The target is serine--tRNA ligase: MGVVPDDVIKEKDEEIAKLIKEIGGLVAELRKVSEESQRLELINKITEKERDLRAVRQAKGRLCAVLPKVQKLW

The starting nanobody is: ELQLVESGGGLVQAGGSLTVSCAASGFSVSGYTIHWSRQAPGKERELVATIFATGITIYADTVKGRFTISRDNAKNTLYLQMNSLKPEDTAMYYCARHEADPDYKIYWGQGTQVTVSG

Computed backbone of the complex, before any changes:
Amino acid sequence: MGVVPDDVIKEKDEEIAKLIKEIGGLVAELRKVSEESQRLELINKITEKERDLRAVRQAKGRLCAVLPKVQKLW
Amino acid sequence: ELQLVESGGGLVQAGGSLTVSCAASGFSVSGYTIHWSRQAPGKERELVATIFATGITIYADTVKGRFTISRDNAKNTLYLQMNSLKPEDTAMYYCARHEADPDYKIYWGQGTQVTVSG
Repeated sequence: MGVVPDDVIKEKDEEIAKLIKEIGGLVAELRKVSEESQRLELINKITEKERDLRAVRQAKGRLCAVLPKVQKLW
Repeated sequence: ELQLVESGGGLVQAGGSLTVSCAASGFSVSGYTIHWSRQAPGKERELVATIFATGITIYADTVKGRFTISRDNAKNTLYLQMNSLKPEDTAMYYCARHEADPDYKIYWGQGTQVTVSG
């Protein structure tokens, strides 16, 4: 493949935005909870989402590094 | 090899301040959830402070307003600034990378002792 389609990069950006929003919601829940076991459950969920976010960002970075001429107009 | 090395503990008078450090190697602190916990003799380990990969911080109710967790990504090091210390804060302090899998624990250091007199 000589060119990465714009819709592939856009799909990665949309996935990143969704994960960030989900993490924000989980943090908001965590701030309301006092019981340690419930807090740890929410911390686990946030940590899983952060792992997913790291993976998507790495995948996007590999695509951009292979095809440096790809332009984003948004 | 993953390593976390705590340092900076010591003896301090009640009402005083102390900063403990956690130097990480084998992974970047900026990409992970990392926390400080503490254990006093004869007591269970207590989660004290958490910093998420996003930079958001959460504290145990017992330390809110007195303790601040932070990180220096260039030095790959976490800090716990402890103000208004009380004898009840006396404990061994540990840093650890949080893992969602409860069977996989990353507590790599020996901890650093904080003793609050008075």

All structures and binding effects described here are predicted by computation, and none has been measured.

The first design combines I58→V and D101→G, with residues numbered sequentially along each chain. In CDR2, I58 rests against target L30 and R31, while D101 in CDR3 has no steady partner. Predicted affinity is higher, and this design becomes the parent. V58 keeps both contacts, G101 grazes target R51, and binder T54 gains hydrogen bonds to target E50. Removing a carboxylate from a loop near target E48 may help, but neither mutation is tested alone.

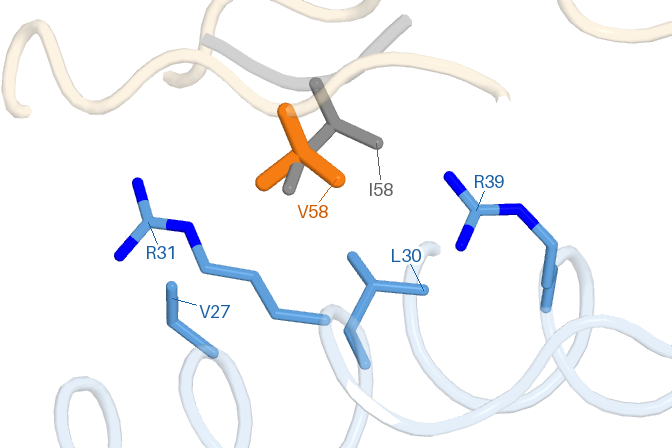
I58→V beside target V27, L30, R31 and R39, with the old side chain gray, the new one orange and target residues blue. Dashes in these pictures mark polar contacts in a single prediction; only those that persist from model to model count as bonds in the text.

Next come F52→K and Y104→F. In CDR2, F52 lies against target L30, I43, I46 and E50; in CDR3, Y104 touches target N44 and hydrogen-bonds to E48. The design is far inferior by the score. No reliable binding mode emerges, plausibly because lysine brings a charge to a largely nonpolar patch, although losing the tyrosine hydroxyl may also matter.

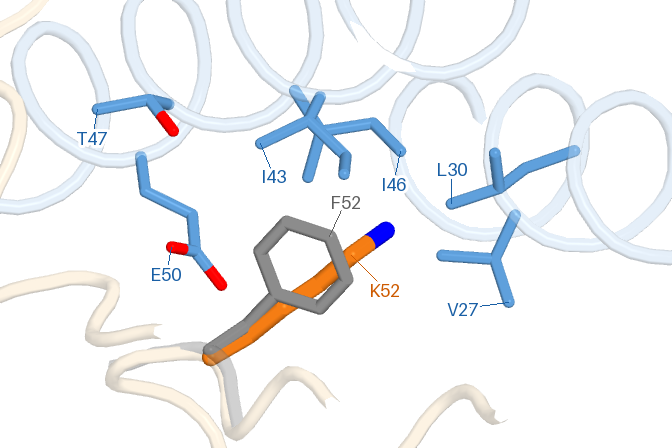
F52→K laid onto the parent's pose, among target V27, L30, I43, I46, T47 and E50.

T33→V alters a CDR1 threonine that both touches and hydrogen-bonds to target T47. Predicted affinity is lower. Valine, nearly the same shape, preserves the packing but cannot form the bond, which suggests that the hydroxyl is the useful feature.

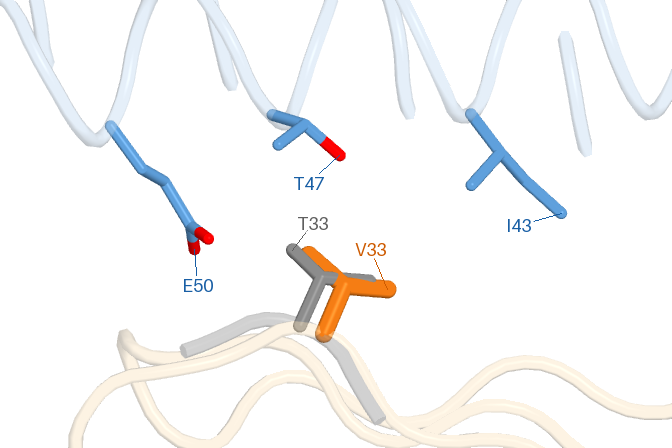
T33→V with target I43, T47 and E50.

The same exchange in CDR2, T57→V, affects a residue whose backbone hydrogen-bonds to target R31. By the score, this design is level with the parent, which is retained. The bond persists, and a contact made through the main chain probably asks little of the side chain.

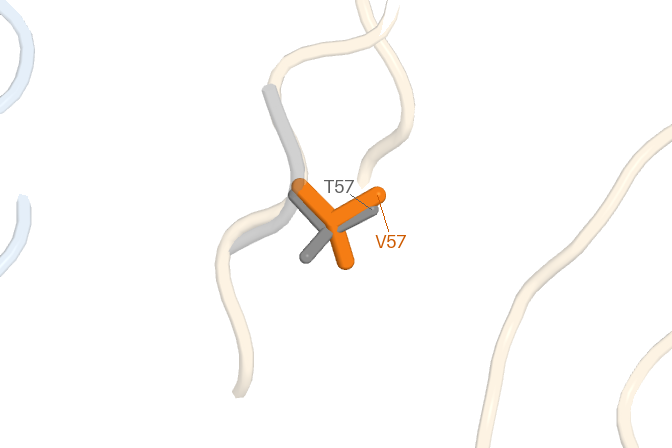
T57→V, with no target residue close enough to be drawn.

F52→K is then paired with A53→R. F52 covers the target's nonpolar patch around I46, and the backbone of neighboring A53 bonds to target E50. Predicted affinity is far lower, and the binder cannot be placed with confidence. The cost of burying lysine is again a likely cause, with an unknown contribution from the bulky arginine.

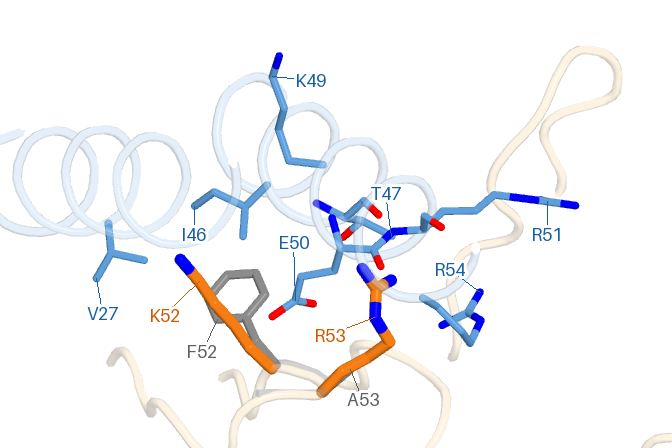
F52→K and A53→R laid onto the parent's pose, near target V27, I46, E50, R51 and R54.

T33→E and A53→N change two hydrogen-bonding residues, the partners of target T47 and E50 respectively. The result is far inferior by the score. The binder adopts a different pose, in which E33 forms a salt bridge with target R57 and N53 bonds to target K60. A longer, acidic side chain at position 33 may fit poorly near target E50 at the original site.

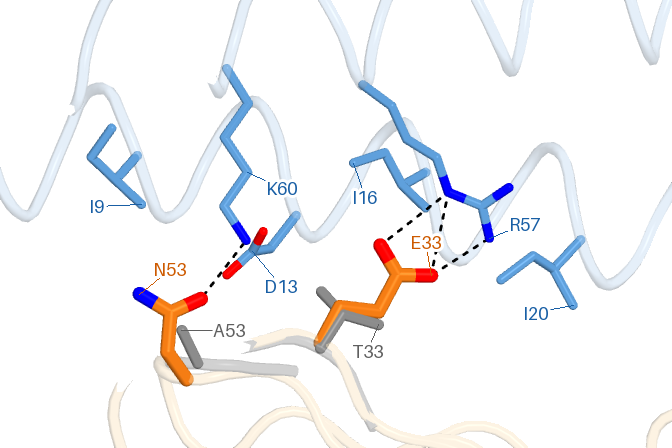
T33→E and A53→N, with the parent laid onto the variant's pose, near target I9, D13, I16, I20, R57 and K60.

On its own, F52→E substitutes a carboxylate for the ring that meets target L30, I43, I46 and E50. Predicted affinity is much lower, with no dependable model of the complex. Glutamate would probably have to shed water against hydrocarbon while approaching the like charge of target E50.

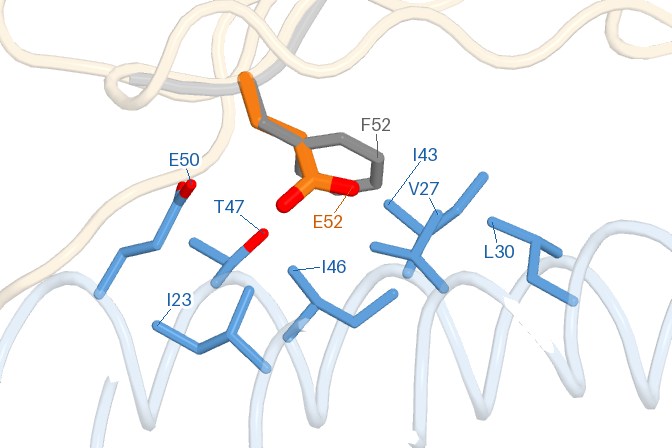
F52→E laid onto the parent's pose, among target V27, L30, I43, I46 and E50.

G31→L adds a side chain to a CDR1 position whose backbone bonds to target R54. This design is superior by the score and becomes the parent. L31 keeps that bond, while in CDR3, H98 gains packing against target N44 and G101 gains a backbone bond to it. Leucine may restrict a flexible loop or add nonpolar surface near target R54, though the unchanged local contact does not explain the gain.

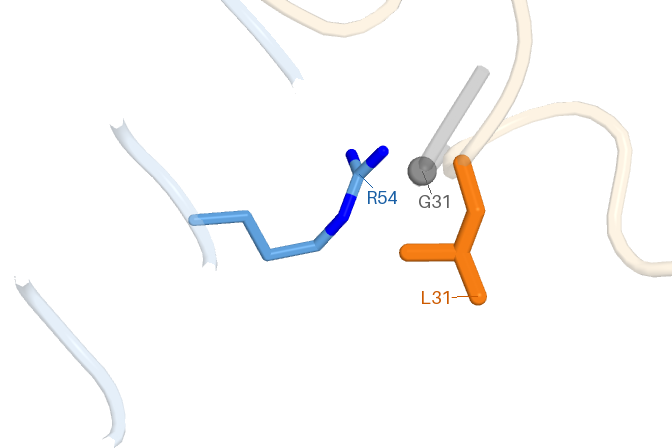
G31→L beside target R54.

T54→Y and H98→S are made together. In CDR2, T54 touches target E50 and bonds to it through both backbone and side chain; in CDR3, H98 lies against target I43 and N44. Predicted affinity is far lower than the parent's, and the pose is left uncertain. Tyrosine may be too long to reproduce threonine's bonding, and serine too small to fill histidine's place, but their effects cannot be separated.

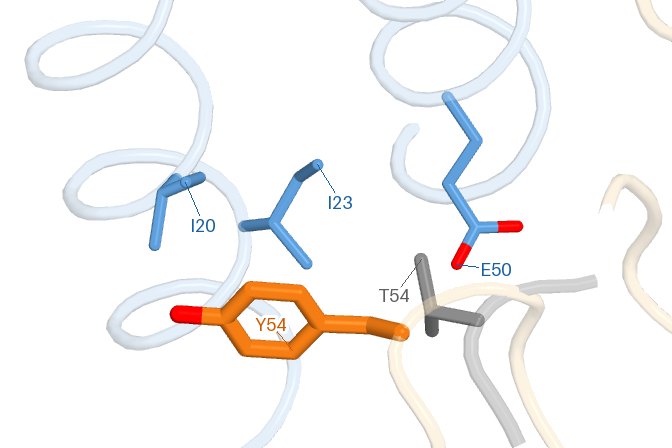
T54→Y with target I20, I23 and E50.

T50→L enlarges a CDR2 residue that only brushes target I43. By the score, the design is far inferior. L50 does pack against that isoleucine, but binder L47 loses its backbone bond to target E36, and H98 and G101 lose contacts with target N44. The extra bulk probably disturbs the seating of the surrounding interface.

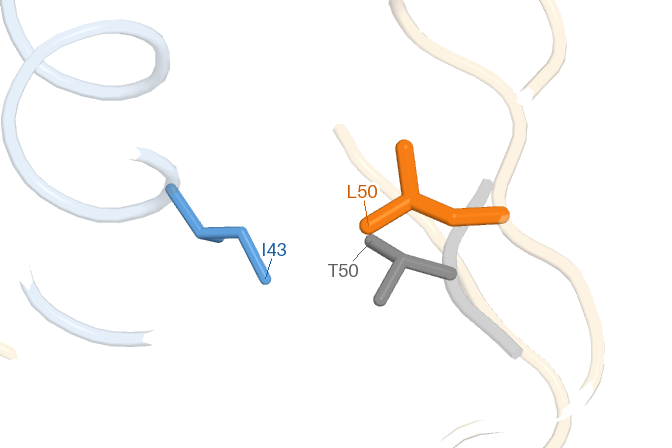
T50→L beside target I43.

Another design joins F52→L, at the target's patch of L30, I43 and I46, with T57→E, at the backbone bond to target R31. Predicted affinity is essentially unchanged, and neither mutation is kept. L52 settles against target V27 and I46, and E57 retains the backbone bond. Set beside the lysine and glutamate variants, this suggests that position 52 needs hydrophobicity more than an aromatic ring.

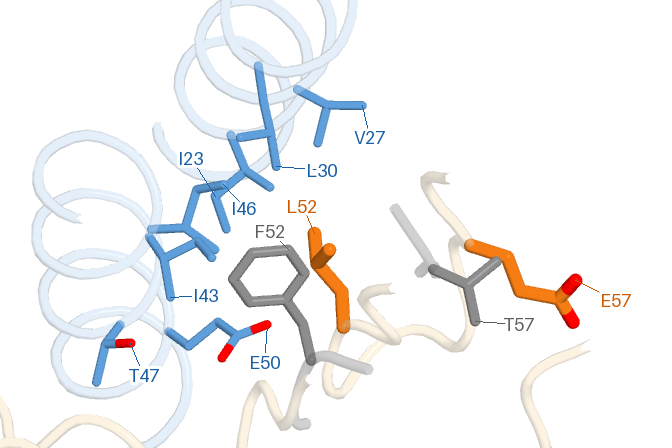
F52→L and T57→E, with target V27, L30, I43, I46 and E50.

I34→M and A53→D follow. I34, in CDR1, has no lasting target contact, while A53 bonds through its backbone to target E50. Predicted affinity is higher, and both mutations pass into the new parent. M34 still makes no steady contact, whereas D53 keeps the backbone bond, packs against target E50 and forms a salt bridge with target R54. That bridge plausibly outweighs repulsion between the two nearby carboxylates, although an indirect contribution from methionine cannot be excluded.

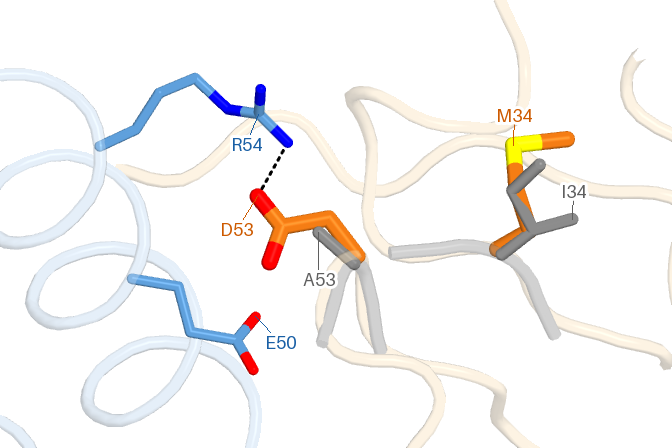
A53→D and I34→M, with target E50 and R54.

In CDR3, H98→F is combined with E99→Q. H98 touches target I43 and N44 and hydrogen-bonds to the latter, which E99 only skims. The design ties with the parent by the score and is not adopted. F98 lacks the hydrogen bond but contacts target I43, N44 and T47, while Q99 has no steady partner. Nonpolar packing may make up for the lost bond.

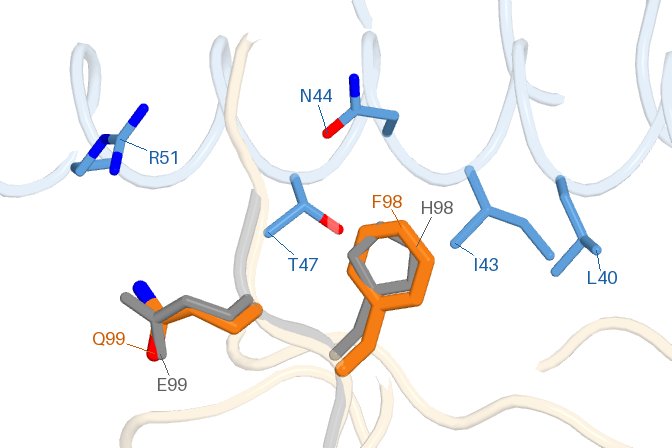
H98→F and E99→Q near target L40, I43, N44, T47 and R51.

V58→R and Y59→R alter adjacent CDR2 residues, the first resting on target L30 and R31, the second bonding through its backbone to target R39. Predicted affinity is far lower, and no convincing complex is obtained. Two new positive charges would face two target arginines, making repulsion a likely cause.

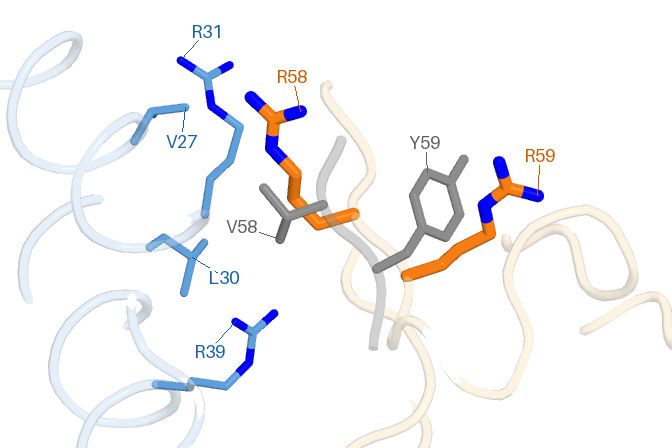
V58→R and Y59→R with target V27, L30, R31 and R39.

D103→G removes a CDR3 side chain that has no regular contact with the target. Predicted affinity stays about the same, and the parent stands. Glycine makes no steady contact either, so removing an acid from this loop does not appear to be beneficial in itself.

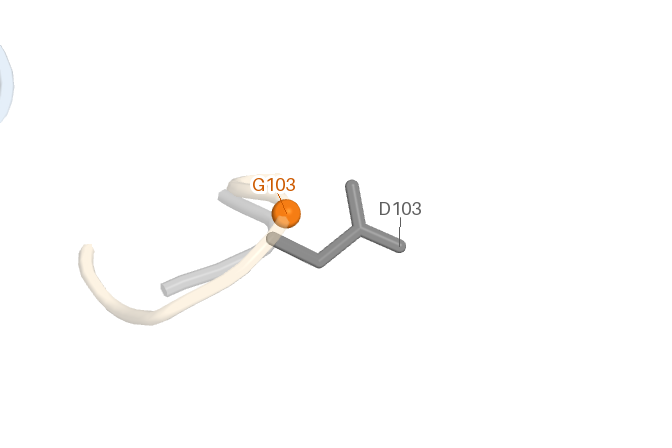
D103→G, with no target residue within drawing distance.

H98→F is next made alone, replacing the histidine that touches target I43 and bonds to N44. By the score it is equivalent to the parent, and histidine stays. Phenylalanine packs against both target residues without the hydrogen bond, suggesting that either ring can serve here.

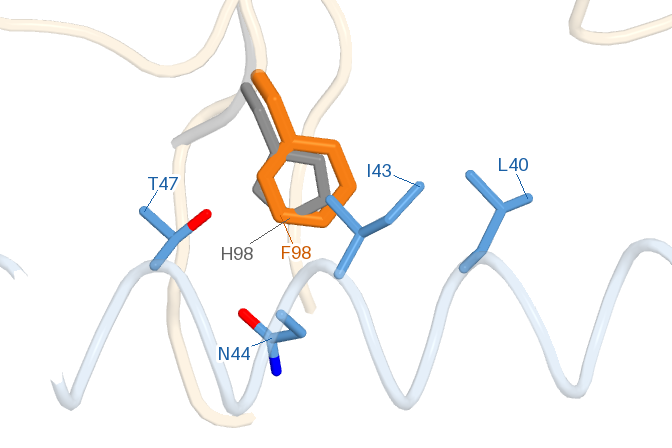
H98→F among target L40, I43, N44 and T47.

Y32→S is then paired with H98→F. In the parent, Y32 of CDR1 has no stable target contact, and H98 sits against target I43 and N44. Predicted affinity is again little changed, and the pair is not carried forward. F98 maintains the packing and S32 finds no steady partner, consistent with a minor role for the side chain at position 32.

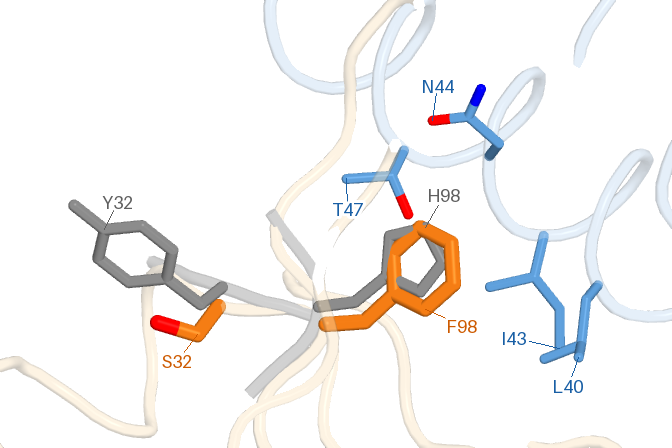
H98→F and Y32→S, with target L40, I43, N44 and T47.

The best design overall carries G31→L, I34→M, A53→D, I58→V and D101→G. Its predicted affinity is far higher than that of the starting nanobody, and its interface is modelled with confidence.

Its sequence is: ELQLVESGGGLVQAGGSLTVSCAASGFSVSLYTMHWSRQAPGKERELVATIFDTGITVYADTVKGRFTISRDNAKNTLYLQMNSLKPEDTAMYYCARHEAGPDYKIYWGQGTQVTVSG

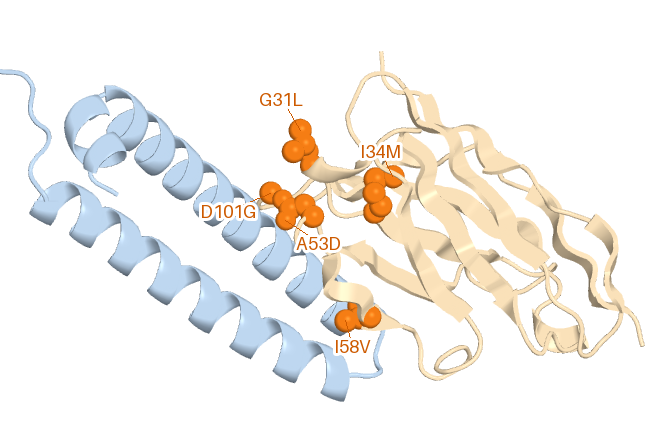
The whole final complex, with the target pale blue, the binder pale orange and side chains that differ from the start as orange spheres.

Against this largely helical site, the predictions favor a hydrophobic center bordered by well-placed polar groups. Binder position 52 needs a nonpolar side chain: phenylalanine covers target L30, I43 and I46, and leucine appears tolerable. Binder I56 and V58 extend the packing toward target V27 and R31. Around this center, the favored design offers a threonine hydroxyl at position 33 to target T47, another at 54 to target E50, and an aspartate at 53 to target R54. Leucine is preferred to glycine at 31, and either histidine or phenylalanine at 98 suits target I43 and N44. Binder positions 32, 57, 99 and 103 appear more permissive.

The predictions disfavor a charge at binder position 52, leucine's bulk at 50 and loss of the hydroxyl at 33. On the evidence of paired mutations only, they also argue against arginines at 58 and 59, and against tyrosine at 54 together with serine at 98.